# Side-chain swaps in a minibinder against a Sphingobacterium LuxR-type protein

A tyrosine sits amid a helical surface of the HTH luxR-type domain-containing protein from Sphingobacterium, with both nonpolar and acidic residues for neighbours. This surface was the target of a 64-residue, three-helix minibinder. All structures and binding effects described here were computed, not measured.

Target sequence: MRKENDEANLIQALSIGKQAVLPKLYERYADRIFDVSFHLLKDTGWSEDVVQEVFVKLWTNRESIKQDVDLWPFLYVLTKRECFNKLRSIKRSHSAFELLYYHIEHHSDRADGLIERKELADEIENYLAQLPEQQKLVFTLSRIEGIPHNQIAAELNLSKNTVKNHLARASKHLKQVRSGRNPLLSLFFYFF

Starting binder: MTPEEYRRNVRLYYKYRIAKQLAANPRLSPSARRGFRERADEFRAEFDPIPEEDRQEVYAHFAD

Co-folded model of the target and the binder:
């Protein structure tokens, strides 16, 4: 009998809608989701909203969750996506670069971060503007908004292979254009 | 109240608030809402015995 099967049992129970599973997952993960949310949002009320939305979406999408998924990495991506949705709603900004730059800002000193944020956002937008429209959209959803490839494929009515090819082409192009200008920009394209 | 007690009480209260919101959320099934209502009641039962002065400090944390 394997210890790791406890999480697999919870995922299976979630997918078939067992009533007791969602509160049990809440006990296990709510504090971690809140901590991630607060790190990004710096606001208790907004972080509470994110935790609530994560569990609502976990429930409403339960039948689509693969049985072999690592639950915490899945919840982490979902949490970050909900944080970005919250920031977009609050700031009334449609620029994914401002949202991602807000996330990156904690990498530098406060005074330097304000100047670097504006410069980084401008450079990212310039590089992305060179991409074909669909590649730009797929890159933004995957690397900036953190949406899994299979969800991007479903939302855009594309095959999973088409999503992968768009990302590979966009990443290759962006890596070839950069030349060590802004260290945060190099880090951004390396990780995202 | 010690810093550790303050942090524990703040975590207890926000878990109560979120569970209460989930218990009232119509996007969840009735059985899922009932499960969160039970959890919210449990958190409230742990929070309510905290001295009033200490509860007021927790409320102030969430007033910002």
């Amino acid at each position: 009998m394997r210890k790791e099967n406890d999480e697999a049992n919870l995922i299976q129970a979630l997918s078939i809608g067992k009533q007791a599973v969602l509160p049990k997952l809440y006990e296990r993960y709510a504090d971690r989701i809140f901590d991630v949310s607060f790190h990004l949002l710096k606001d208790t009320g907004w972080s509470e909203d994110v935790v609530q939305e994560v569990f609502v979406k976990l429930w409403t999408n339960r039948e689509s969750i693969k049985q072999d998924v690592d639950l915490w990495p899945f919840l982490y991506v979902l949490t970050k996506r909900e944080c970005f949705n919250k920031l977009r709603s609050i700031k009334r900004s449609h620029s994914a670069f401002e949202l991602l730059y807000y996330h990156i800002e904690h990498h530098s000193d406060r005074a330097d971060g304000l100047i670097e944020r504006k410069e980084l956002a401008d450079e990212i937008e310039n590089y992305l503007a060179q991409l074909p429209e669909q590649q730009k959209l797929v890159f933004t959803l995957s690397r900036i908004e953190g949406i899994p490839h299979n969800q991007i494929a479903a939302e855009l009515n594309l095959s999973k292979n088409t999503v992968k090819n768009h990302l590979a082409r966009a990443s290759k192009h962006l890596k070839q254009v950069r030349s060590g200008r802004n260290p945060l920009l190099s880090l951004f394209f390396y990780f995202f | 109240m010690t810093p550790e007690e303050y942090r524990r009480n703040v975590r207890l209260y926000y878990k109560y608030r979120i569970a209460k919101q989930l218990a009232a959320n119509p996007r969840l099934s009735p059985s899922a809402r009932r499960g969160f209502r039970e959890r919210a009641d449990e958190f409230r039962a742990e929070f309510d015995p905290i001295p009033e002065e200490d509860r007021q400090e927790v409320y102030a944390h969430f007033a910002d």

In the starting model, that tyrosine, target Y26, met side chains from the binder's first and second helices, while the third helix reached target T44 and E48. Each candidate was built from the current lead, initially this starting binder, and compared with it.

## R11→L

The R11→L swap in helix 1 was predicted to impair binding severely. Binder R11 had formed a salt bridge with target D35, whereas the leucine variant could not be placed reliably on the target. Leucine cannot pair with a carboxylate, so loss of the bridge is a plausible cause. Arginine was retained.

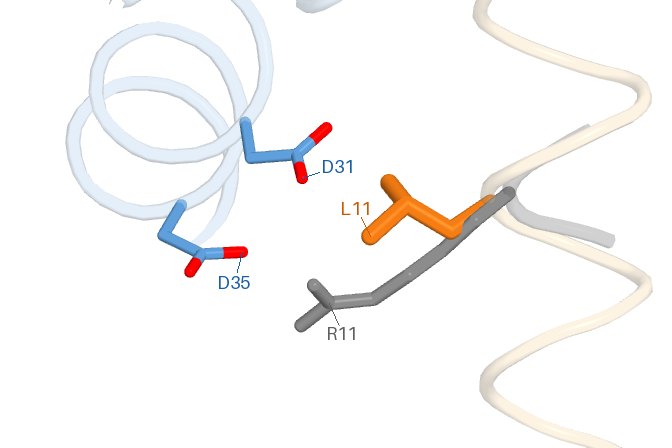
Binder swap R11→L near target D31 and D35, with the old side chain gray, the new one orange and target residues blue. The close-ups each come from a single predicted structure, whose polar contacts are dashed; the text follows the consensus of the predictions, so the two can differ.

## F36→Y

With F36→Y in helix 2, predicted affinity was lower. The phenylalanine had rested against target L22, P23 and Y26. Modelling gave no trustworthy arrangement for the variant, but the added hydroxyl may have been costly to bury in this largely nonpolar patch. The swap was dropped.

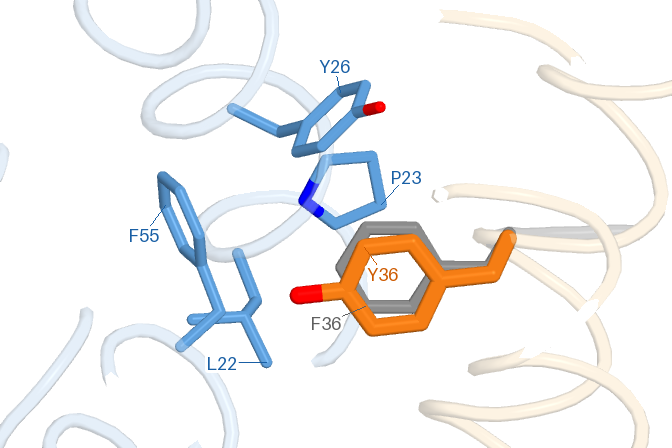
Binder swap F36→Y, laid onto the earlier design's pose, with target L22, P23, Y26 and F55.

## R39→K

The candidate carrying R39→K in helix 2 outperformed the current lead in silico and replaced it. Arginine had lain against target E27 and formed a salt bridge with it. Lysine kept the bridge but packed against target P23, while binder K15 gained contact with target A30. The smaller charged group may have allowed a closer fit against the proline ring.

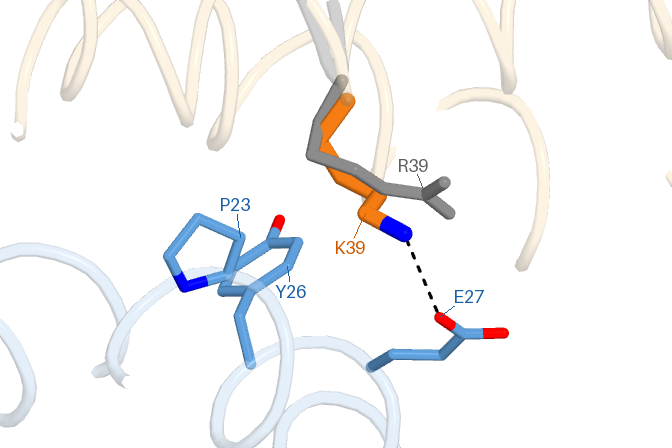
Binder swap R39→K with target P23, Y26 and E27.

## S31→E

Predicted binding was improved by S31→E, near the start of helix 2, and the swap was carried forward. Serine had sat against target Q19, which glutamate only grazed, so the contacts do not explain the gain. Glutamate generally suits the first turn of a helix and might have steadied the binder itself.

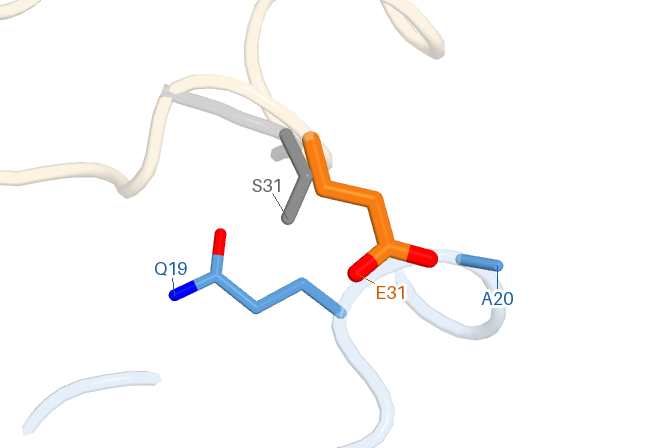
Binder swap S31→E with target Q19 and A20.

## Q21→M

The Q21→M candidate, altered in helix 1, was expected to be a weaker binder. Glutamine had only brushed target Q52, whereas methionine lay against both E48 and Q52. These target residues are polar, and a nonpolar side chain may have screened them from water without offering good hydrogen bonds in return. Glutamine stayed.

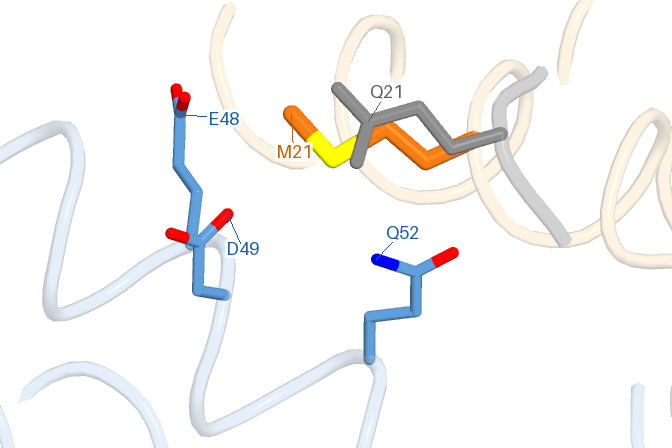
Binder swap Q21→M with target E48, D49 and Q52.

## L22→R

Predicted affinity was far lower after L22→R in helix 1. The binder's leucine had nestled among target Y26, Q52 and F55, and no dependable complex emerged with arginine. A long, charged side chain probably fitted poorly into this partly aromatic space. The current lead stood.

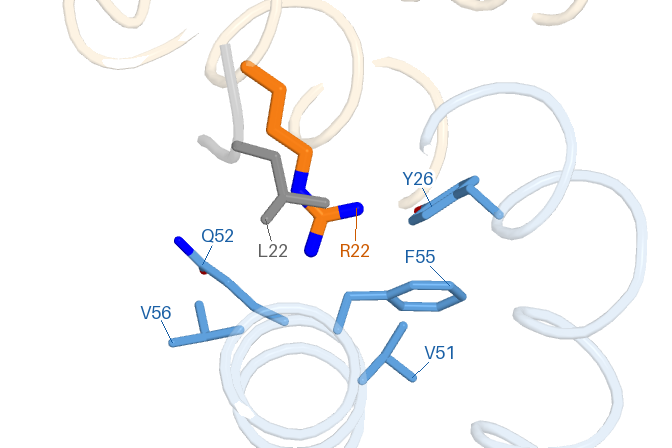
Binder swap L22→R with target Y26, V51, Q52, F55 and V56.

## Y14→G

The helix 1 swap Y14→G left predicted binding essentially unchanged. Tyrosine had hydrogen-bonded to target D31 and leaned on F34, while glycine made only glancing contact with target Y26 and E48. Binder K15 also lost its contact with target A30, but binder R11 gained a salt bridge to target D31, which may have offset the losses. The candidate was not adopted.

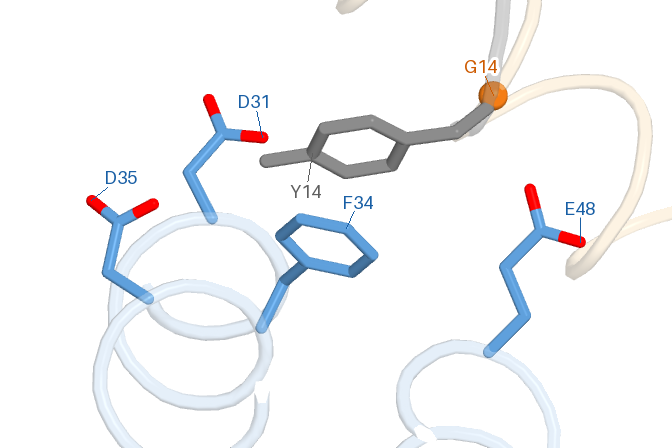
Binder swap Y14→G with target D31, F34, D35 and E48.

## F62→Y

In helix 3, F62→Y made little difference to predicted affinity. The current lead's phenylalanine touched target T44. Tyrosine instead met target E48 and hydrogen-bonded to it, and binder R17 also settled against that glutamate. One set of contacts seems to have been traded for another of similar worth, and phenylalanine remained.

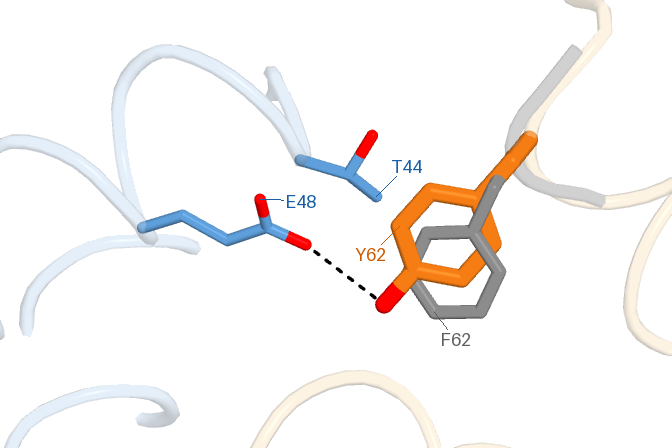
Binder swap F62→Y with target T44 and E48.

## A32→I

The A32→I swap in helix 2 was predicted to improve binding. Alanine had scarcely reached target Q19 and L22, whereas isoleucine packed against both and extended to target W59. The larger hydrophobic side chain probably filled space that a methyl group had left open. It joined K39 and E31 in the current lead.

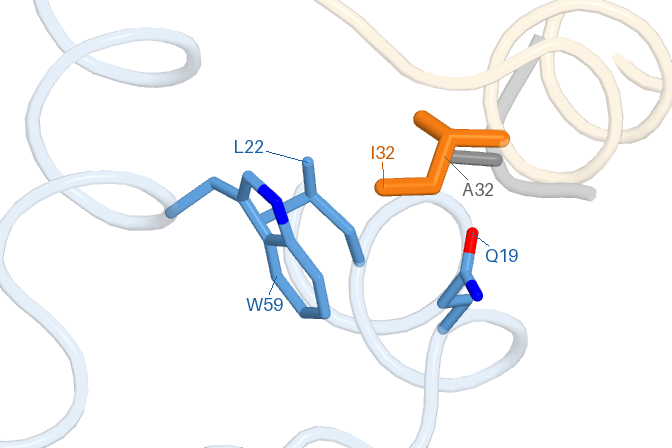
Binder swap A32→I with target Q19, L22 and W59.

## Y14→G and F43→Y

A candidate combining Y14→G in helix 1 with F43→Y in helix 2 was expected to be a stronger binder, and both swaps were carried forward. Glycine gave up the hydrogen bond to target D31 and the packing against F34 and E48. Binder Y43 preserved the phenylalanine's contact with target Y26 and added packing and a hydrogen bond with target E27.

Elsewhere, binder K15 lost touch with target A30 and binder L22 with target F55, while binder E42 no longer lay close to the like-charged target E27. Since Y14→G alone had been neutral in an earlier lead, the changes around E27 are a reasonable explanation. However, F43→Y was never tried alone, so the gain belongs to the pair.

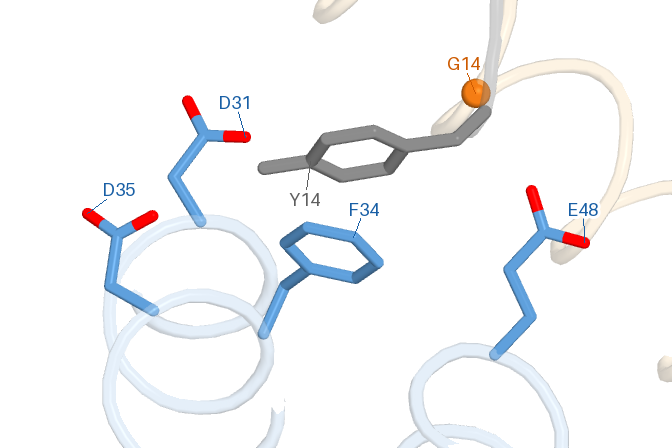
Binder swap Y14→G, one of the paired swaps, with target D31, F34, D35 and E48.

## L22→H

The helix 1 candidate L22→H underperformed in silico by a wide margin and was set aside. Histidine touched target Y26 and Q52, just as leucine had. However, binder A19 lost its packing and backbone hydrogen bond with target Y26, and binder Q21 lost the hydrogen bond it made to target Q52 in the current lead. Together with the arginine result, this suggests that the position needed leucine's shape and nonpolar character.

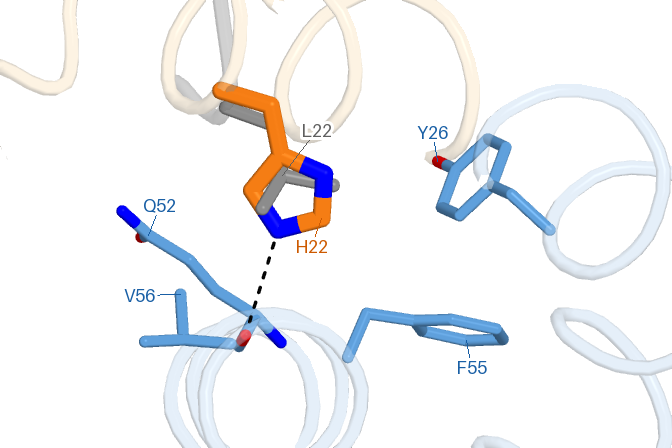
Binder swap L22→H with target Y26, Q52, F55 and V56.

## K39→L

Predicted binding was about the same with K39→L in helix 2. In the current lead, lysine rested on target P23 and no longer bridged to E27. Leucine contacted target P23, Y26 and E27, and binder L22 regained target F55. Against this, binder Y43 lost its hydrogen bond and packing with target E27, and binder E42 again approached that like charge. These effects may have cancelled, and lysine was kept.

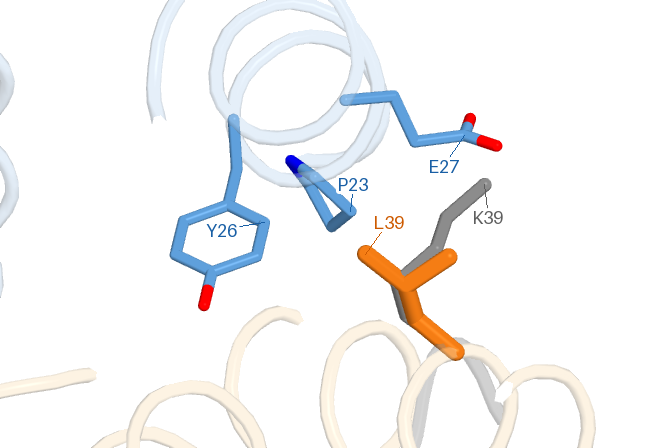
Binder swap K39→L with target P23, Y26 and E27.

## I18→L

The I18→L swap in helix 1 reduced predicted binding. Both isomers packed against target Y26, E48 and V51, but with leucine the hydrogen bond from binder Q21 to target Q52 disappeared. Moving the side chain's branch point may have altered how the helix sat on the target. Isoleucine was retained.

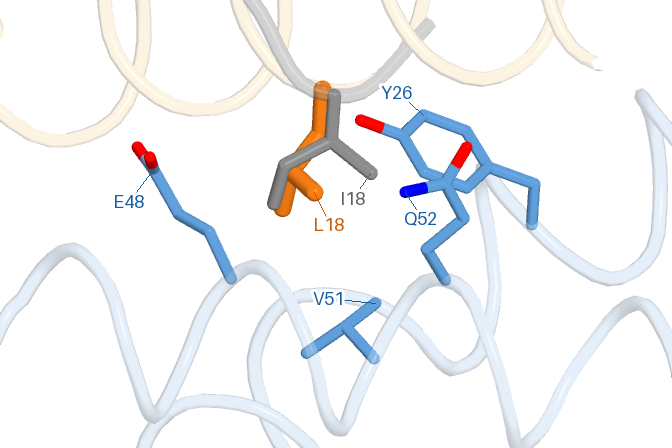
Binder swap I18→L with target Y26, E48, V51 and Q52.

## Q21→R

With Q21→R in helix 1, predicted affinity stayed roughly level. Arginine exchanged glutamine's hydrogen bond to target Q52 for packing against that residue and a salt bridge with target D49. Set beside the methionine result, this suggests that either polar side chain could suit these polar surroundings. The current lead did not change.

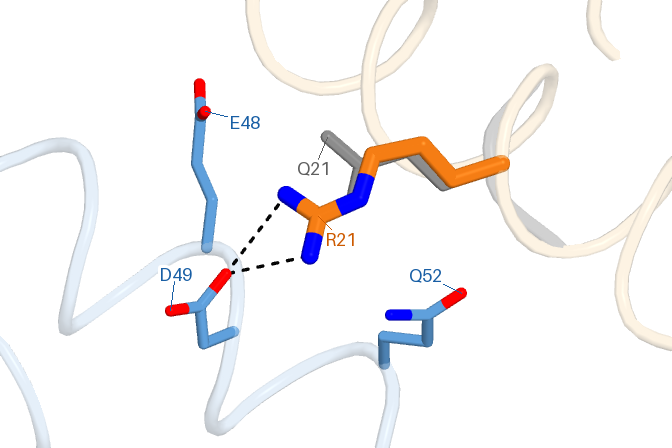
Binder swap Q21→R with target E48, D49 and Q52.

## K15→R

The K15→R candidate, also in helix 1, performed much like the current lead in silico and was not taken forward. Both residues made a backbone hydrogen bond with target Y26 and lay against target D31 in a salt bridge, so either positive charge appeared adequate. Binder Y43 lost its packing on target E27 and binder E42 drew near that glutamate, without evident net cost.

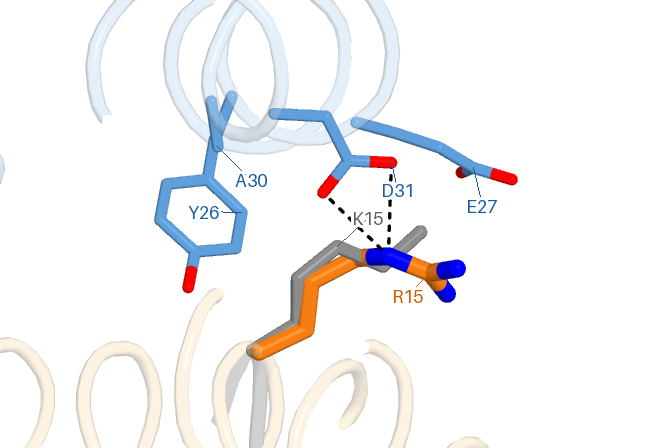
Binder swap K15→R with target Y26, E27, A30 and D31.

## The design with Y14→G, S31→E, A32→I, R39→K and F43→Y

The best design of the series carried these five swaps. It was expected to be a much stronger binder than the start, and its interface was modelled with confidence.

Final binder: MTPEEYRRNVRLYGKYRIAKQLAANPRLSPEIRRGFREKADEYRAEFDPIPEEDRQEVYAHFAD

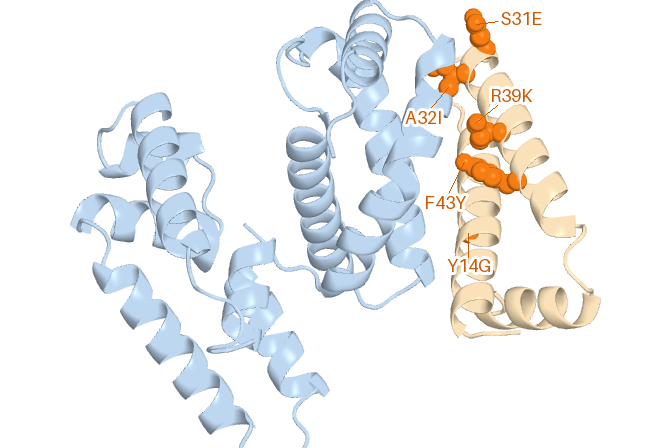
The whole final complex, with the target pale blue, the binder pale orange and side chains that differ from the start as orange spheres.

## What this target wants from a binder

The predictions favor a closely fitted nonpolar core around target Y26, supplied by binder I18, L22 and F36 and extended toward target W59 by isoleucine at position 32. Around that core they favor partners for the target's acids: arginine at binder position 11 for D35, and lysine or arginine at 15 for D31. Tyrosine at 43, facing target Y26 and E27, was favored in combination with glycine at 14.

Other binder positions allowed some choice. Position 21 accepted glutamine or arginine, and 62 either phenylalanine or tyrosine. At 39, lysine was preferred to arginine and leucine did about as well, with both reaching target P23. Glutamate was preferred to serine at 31, for reasons the contacts did not reveal.

The predictions argue most strongly against replacing binder R11 with leucine or placing a charged or polar side chain at position 22. They also disfavor a ring hydroxyl at 36, methionine at 21 and even the change in branching from isoleucine to leucine at 18.